Mutating a nanobody against a KSB1 response regulator

The starting design is a 123-residue nanobody whose CDR1 and CDR3 loops rest on a largely helical patch of a response regulator from a candidate division KSB1 bacterium. Every structure and binding effect described here is computed, not measured.

Target: MNMLLPNKTAGAPHVMAAVNDLFLRSKITAVAQAAKVDLNVFGDFNRLRAQLSDTPALVLINLGELSPQDVPLLAELLQAGHRVIGFLSHVEVDLARVVRATGCEVMPRSQFFERLPEILLEHANAGAGH

Starting nanobody: QVQLQESGGGLVQAGGSLRLSCTTSGLMDYILAMSWFRQAPGEEREFVGAINLRTGSTDYADSVKGRFTISRDNAKNTFYLQMNSLKTEDTAVYYCAAGPIFGNRRAETFAYWGQGTQVTVSS

Computed backbone of the complex, before any changes:
């Protein structure tokens, strides 16, 4: 079994999530399975970042678990062509403001999970619709 | 909550010098860049320069390079804009700004702004 070699540069859209909270990981995984979208989940942002390739990915981040020193790195992902969507508690006003300044999409956690099915399907269709 | 307050503006003769200060308060955990912008009446805000809070690297607009210097006093949570060889074209309201990105000159990448301080350069 060669699970240690991710299928980089396969040309299919990558959907990756940096979420440590086990309940939220289960929710994201369930929605991706229902949408028939392949999803890779990582316990932290740096492990996710190490698996990124030249192929544009949809990156989903639990911003509440993000180290402050990693916030500038979100802009690098956008510059590399990735789409980044962060979610957080509505009380994290300063974090939301700063992450928006990087250019990332930011939304409250409840809105994120409400919209997640359409986000995943839109991303999958965009990769196929050329 | 990051708060920024500029000071040090005023009237100065062309060819003269002026030092602006930006005092910061609040948690700077998410901030990588401190920047100066300026705005003349009827114009959009113009990038002047920025400093990377992690490395100390600086970036300056061509119009001020060699004349303006950004520096920081870590002990006082203050950063400065030293303006030398001032020209009448430097007349503007000067703003300090803080954001998560260094190397991007666009105002949209700065999350926090001061109220501004007026600099007037007379001939």
């Amino acid at each position: 079994m060669n699970m240690l070699l991710p299928n980089k540069t396969a040309g299919a859209p990558h959907v990756m999530a940096a979420v440590n909270d086990l309940f939220l990981r289960s929710k994201i995984t369930a929605v991706a399975q229902a949408a028939k979208v392949d999803l890779n989940v990582f316990g932290d942002f740096n492990r996710l970042r190490a698996q990124l390739s030249d192929t544009p990915a949809l990156v989903l981040i639990n911003l509440g678990e993000l180290s402050p020193q990693d916030v500038p790195l979100l802009a690098e992902l956008l510059q590399a062509g990735h789409r980044v969507i962060g979610f957080l508690s509505h009380v994290e006003v300063d974090l939301a403001r700063v992450v928006r300044a990087t250019g990332c999409e930011v939304m409250p956690r409840s809105q994120f999970f409400e919209r997640l099915p359409e986000i995943l399907l839109e991303h999958a269709n965009a990769g196929a619709g050329h | 909550q990051v708060q920024l307050q500029e000071s040090g503006g005023g009237l100065v003769q062309a060819g003269g010098s002026l030092r602006l200060s930006c005092t910061t308060s609040g948690l700077m955990d998410y901030i990588l860049a401190m920047s100066w912008f300026r705005q003349a009446p009827g114009e959009e805000r113009e990038f002047v320069g920025a400093i990377n809070l992690r490395t100390g690297s600086t970036d300056y607009a061509d119009s001020v390079k060699g004349r303006f210097t950004i520096s920081r006093d870590n002990a006082k949570n203050t950063f400065y804009l030293q303006m030398n060889s001032l020209k009448t074209e430097d007349t503007a309201v000067y703003y300090c700004a803080a954001g998560p990105i260094f190397g991007n000159r666009r105002a949209e990448t700065f999350a926090y702004w001061g109220q501004g301080t007026q600099v007037t350069v007379s001939s």

Numbering runs sequentially along each chain, and residues belong to the nanobody unless marked as the target's. In CDR1, Asp29, Tyr30 and Leu32 cover target Pro68, Val71, Pro72, Leu95 and Val98. In CDR3, Pro100 and Ile101 lie against target Ala75, Val98, Ala101 and Thr102. Tyr112 and the Gln1 backbone hydrogen-bond to target Asp94, and the Ala111 backbone to target Arg97.

Round 1. Q: In what direction, if any, would Pro100Val + Ala111Val move predicted binding? A: Sharply downward. In the starting design, Pro100 touches target Val98, Ala101 and Thr102, and Ala111 nestles against target Arg97 and Val98. The mutant finds no reliable placement. Losing proline's rigidity or crowding the alanine site could be responsible.

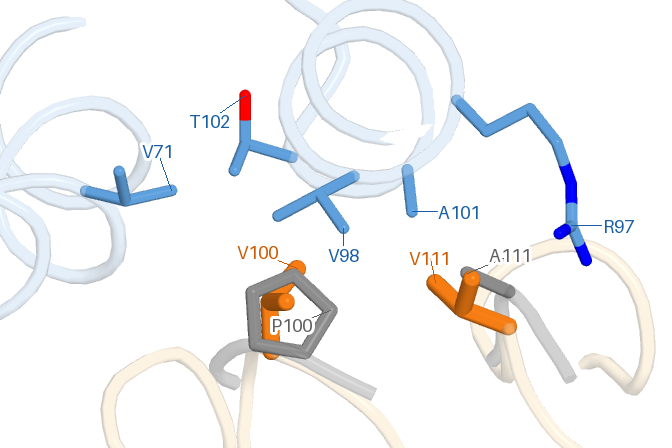
Pro100Val + Ala111Val near target Arg97, Val98 and Thr102, with old side chains gray, new ones orange and target residues blue. The close-ups each come from a single predicted structure, whose polar contacts are dashed; the text goes by what most predictions agree on, which may be fewer bonds.

Round 2. Q: Is modelled complex formation favoured or disfavoured by Tyr30Trp + Tyr112Ser? A: Strongly disfavoured, with no dependable pose. Tryptophan enlarges the CDR1 ring lying on nonpolar target residues. Serine is probably too short to replace Tyr112, which reaches target Asp94 while covering target Arg97 and Val98.

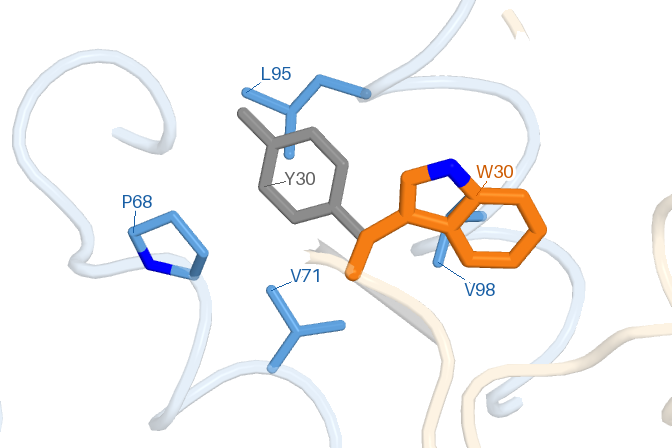
Tyr30Trp laid onto the earlier pose, beside target Pro68, Val71, Leu95 and Val98.

Round 3. Q: Does Arg54Ile + Pro100Trp compromise predicted recognition of the target? A: Yes, severely, and the complex becomes uncertain. Arg54 in CDR2 only grazes target Gln69 and Pro72, so the likelier cause is a bulky ring replacing the compact Pro100.

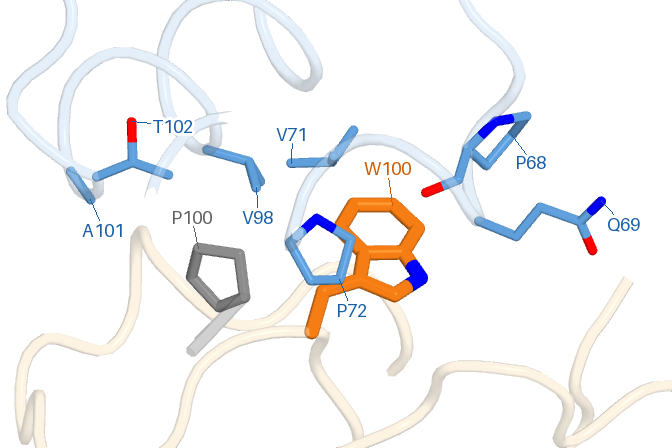
Pro100Trp near target Val71, Val98, Ala101 and Thr102.

Round 4. Q: What is the call on Tyr30Trp + Leu32Phe: keep, cut, or indifferent? A: Keep; predicted binding improves, making this the current lead. Trp30 retains tyrosine's contacts and adds target Asp94, while Phe32 extends from target Pro72 to Gln69. Met28 now meets target Asp94, and Gln1 loses its hydrogen bond. Broader aromatic coverage may help. Since tryptophan fits here, Tyr112Ser looks responsible for round 2.

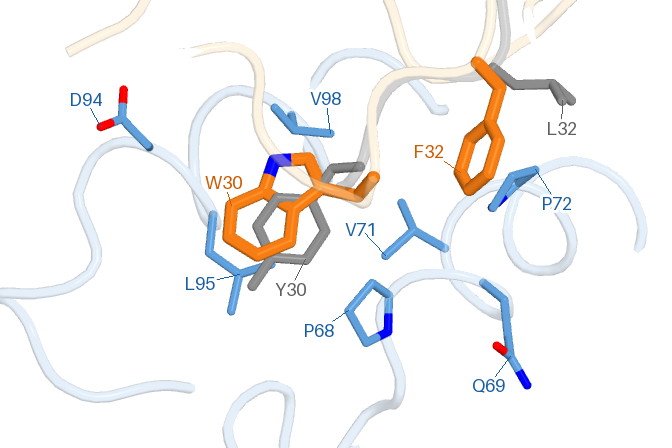
Tyr30Trp + Leu32Phe with target Pro68, Gln69, Pro72, Asp94 and Val98.

Round 5. Q: Does Ile31Phe + Pro100Phe leave predicted binding better or worse than the current lead's? A: Far worse, with no trustworthy arrangement. Ile31 only brushes target Val98, whereas Pro100 sits against it. Either new ring could crowd that surface, though losing the proline is a recurring suspect.

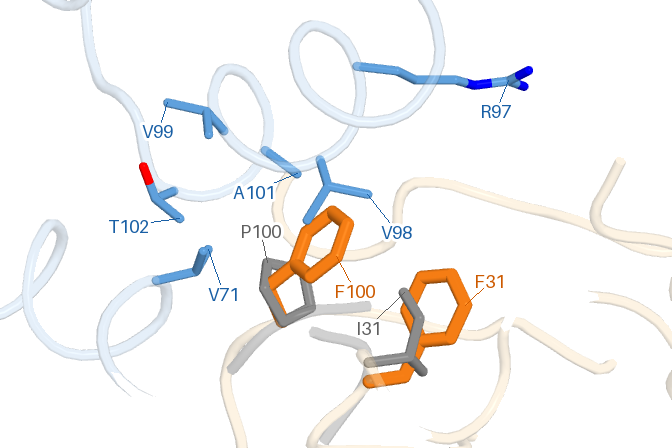
Ile31Phe + Pro100Phe laid onto the earlier pose, near target Arg97, Val98 and Thr102.

Round 6. Q: Which way, if any, would Phe32Ile + Tyr112Gln move predicted binding? A: Steeply downward, leaving no reliable pose. Isoleucine removes the ring beside target Gln69 and Pro72. Glutamine can hydrogen-bond but lacks tyrosine's flat face for target Arg97 and Val98, which, given round 2, is probably the greater loss.

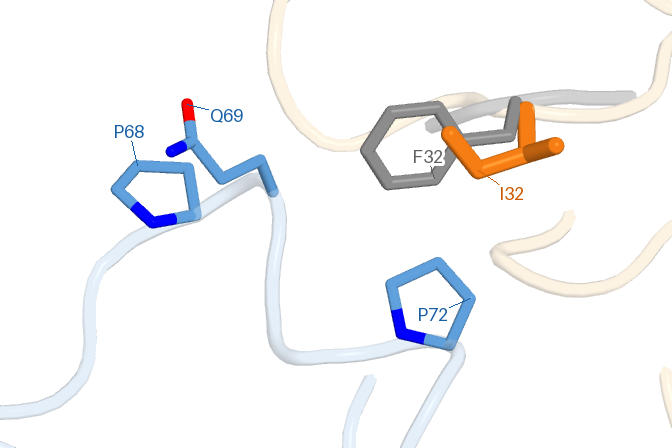
Phe32Ile laid onto the earlier pose, beside target Pro68, Gln69 and Pro72.

Round 7. Q: Does Trp30Tyr + Ile101Val favour or disfavour the modelled complex? A: Neither; the current lead stays. Positions 30 and 28 lose touch with target Asp94, and the shorter Val101 only skims target Ala75 and Thr102. These contacts seem dispensable here, so tryptophan alone may not explain round 4.

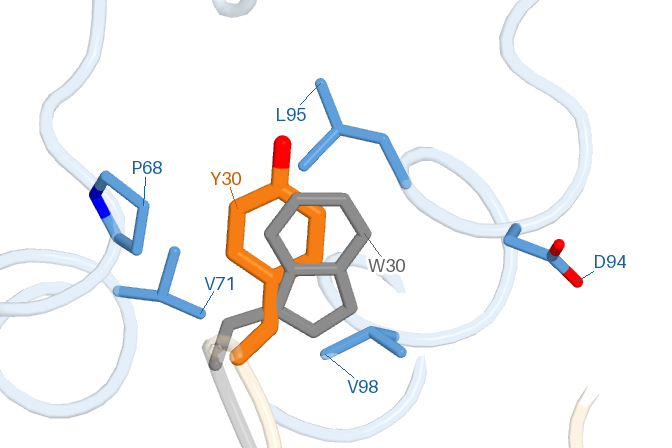
Trp30Tyr with target Pro68, Val71, Asp94, Leu95 and Val98.

Round 8. Q: Is predicted recognition compromised by Pro100Val + Ile101Val? A: Yes, badly; these neighbours no longer have a dependable position against target Thr102. Val101 is tolerated in round 7, which points to Pro100Val. Proline's ring may hold CDR3 in the shape this surface needs.

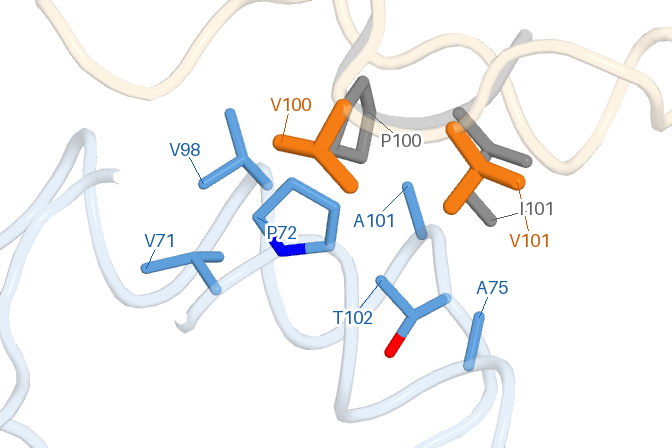
Pro100Val + Ile101Val near target Ala75, Val98, Ala101 and Thr102.

Round 9. Q: Keep, cut, or indifferent on Asp29Asn + Phe32Ala? A: Cut; predicted binding worsens. Asn29 touches target Pro68 as aspartate does, but Ala32 gives up target Gln69 and scarcely reaches Pro72. Gln1 replaces Met28 against target Asp94. A methyl group probably covers too little of the target's proline.

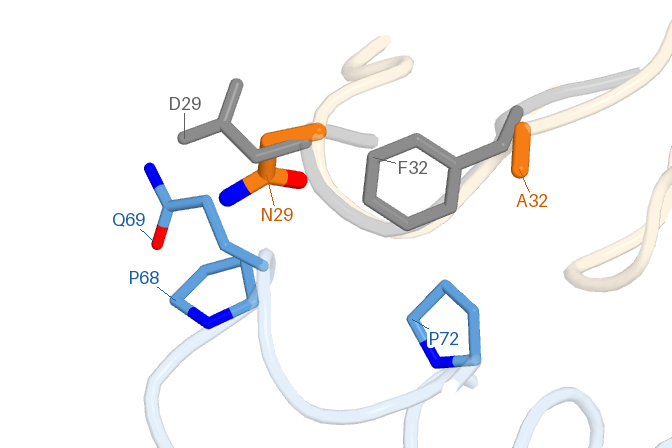
Asp29Asn + Phe32Ala with target Pro68, Gln69 and Pro72.

Round 10. Q: Is binding expected to be better or worse with Asp29Arg + Phe32Leu? A: Better, and this becomes the current lead. The contacts do not clearly explain why: Arg29 only grazes target Leu66 and Pro68, and Leu32 makes less contact than phenylalanine. Pro100 trades target Thr102 for Val71, Ile101 trades target Ala75 for Pro72, and Met28 leaves target Asp94. The charge reversal or the resettled CDR3 may contribute.

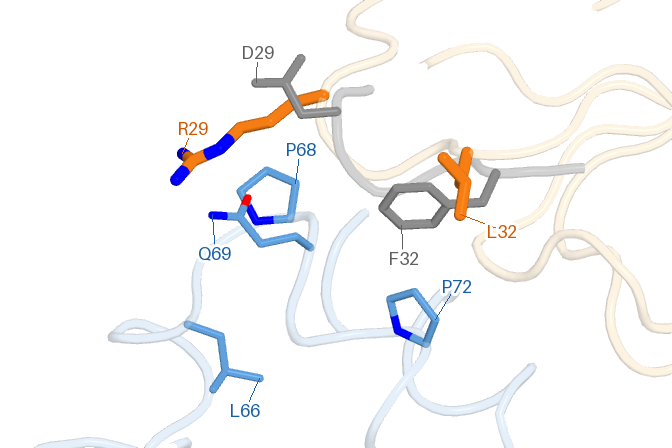
Asp29Arg + Phe32Leu with target Leu66, Pro68, Gln69 and Pro72.

Round 11. Q: Where would Arg54Met + Ile101Leu move predicted binding? A: It stays put, as does the current lead. Met54 drops a faint contact with target Gln69. Leu101 keeps target Pro72 and Thr102 and adds Ala75, suggesting that this site accepts various aliphatic shapes.

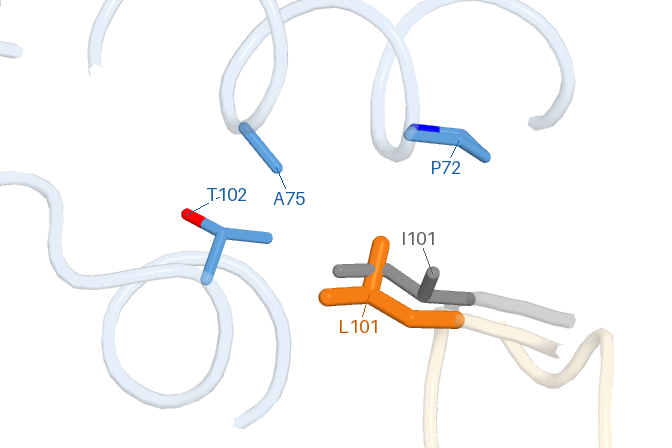
Ile101Leu with target Pro72, Ala75 and Thr102.

Round 12. Q: Is the modelled complex favoured or disfavoured by Met28Ser + Ala33Val? A: Favoured, and both mutations enter the current lead. Ser28 meets target Asp94, which methionine was missing, and a small polar group plausibly suits that acidic neighbour. Position 33 stays off the target but might shape CDR1. Leu32 gains target Pro68, while Pro100 loses target Ala101.

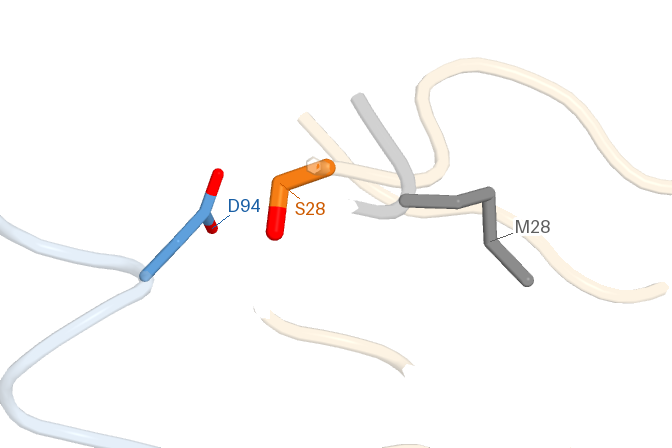
Met28Ser beside target Asp94.

Round 13. Q: Does Asn104Ser + Thr109Ser compromise predicted recognition? A: No, it is about the same, and the current lead stands. These CDR3 sites are peripheral: 104 stays clear of the target, and 109 skims target Ala101 either way. Small shifts elsewhere, including a Ser28 hydrogen bond to target Asp94, bring no evident benefit.

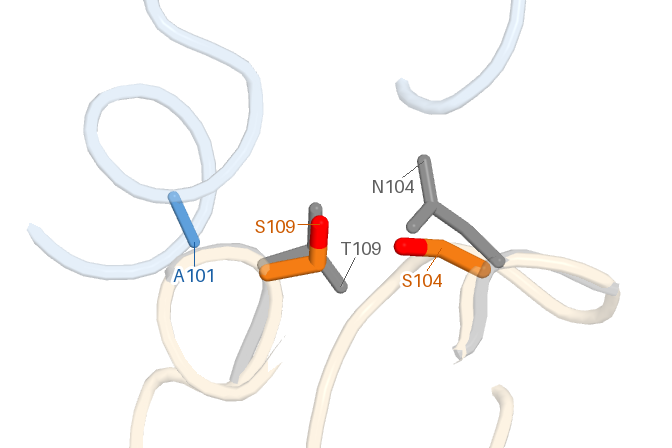
Asn104Ser + Thr109Ser, shown with target Ala101.

Round 14. Q: And the call on Ser28Asn + Arg54Ser? A: Keep; predicted binding improves, giving a new current lead. Asn28 touches target Asp94 as serine does, and Ser54 abandons the faint contact with target Gln69. The amide may fit better, but the contacts show no clear reason.

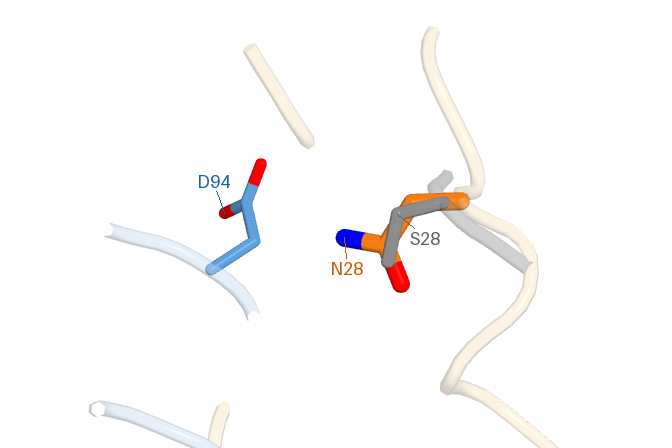
Ser28Asn beside target Asp94.

Round 15. Q: Does Asn28Ser + Thr109Ser leave predicted binding better or worse? A: Worse, so the current lead holds. Ser28 hydrogen-bonds to target Asp94, but Trp30 loses contact with that residue, and position 109 still skims target Ala101. Since Thr109Ser appears harmless in round 13, losing asparagine is the likelier cause.

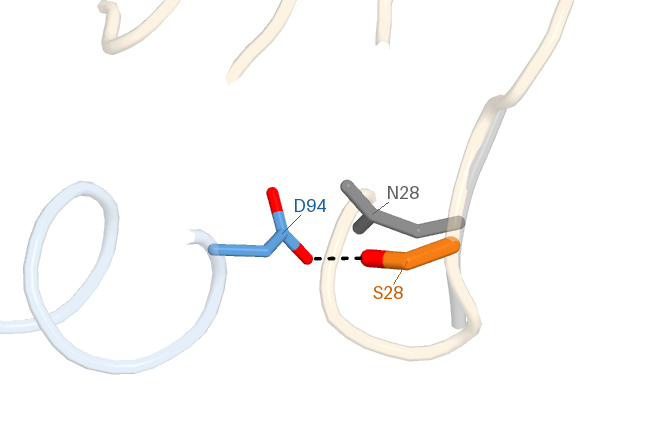
Asn28Ser beside target Asp94.

The best design comes from round 14 and carries Met28Asn + Asp29Arg + Tyr30Trp + Ala33Val + Arg54Ser. It is predicted to bind far better than the start, with a confidently modelled interface.

Final nanobody: QVQLQESGGGLVQAGGSLRLSCTTSGLNRWILVMSWFRQAPGEEREFVGAINLSTGSTDYADSVKGRFTISRDNAKNTFYLQMNSLKTEDTAVYYCAAGPIFGNRRAETFAYWGQGTQVTVSS

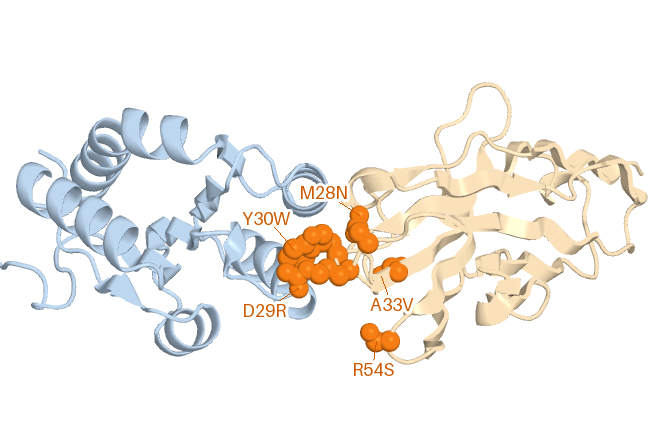
The whole final complex, with the target pale blue, the nanobody pale orange and side chains that differ from the start as orange spheres.

For this target, the predictions favour an aromatic ring at 30 over target Pro68, Val71, Leu95 and Val98, with leucine or phenylalanine at 32 beside target Pro72. They favour asparagine at 28 against target Asp94, while Arg29, Val33 and Ser54 have support only as parts of pairs. In CDR3, they favour Pro100 on target Val71 and Val98, an aliphatic side chain at 101, and Ala111 and Tyr112 hydrogen-bonding to target Arg97 and Asp94, respectively. The changes to avoid, all inferred from paired mutations, are replacing Pro100, removing the Tyr112 ring and shrinking position 32 to alanine.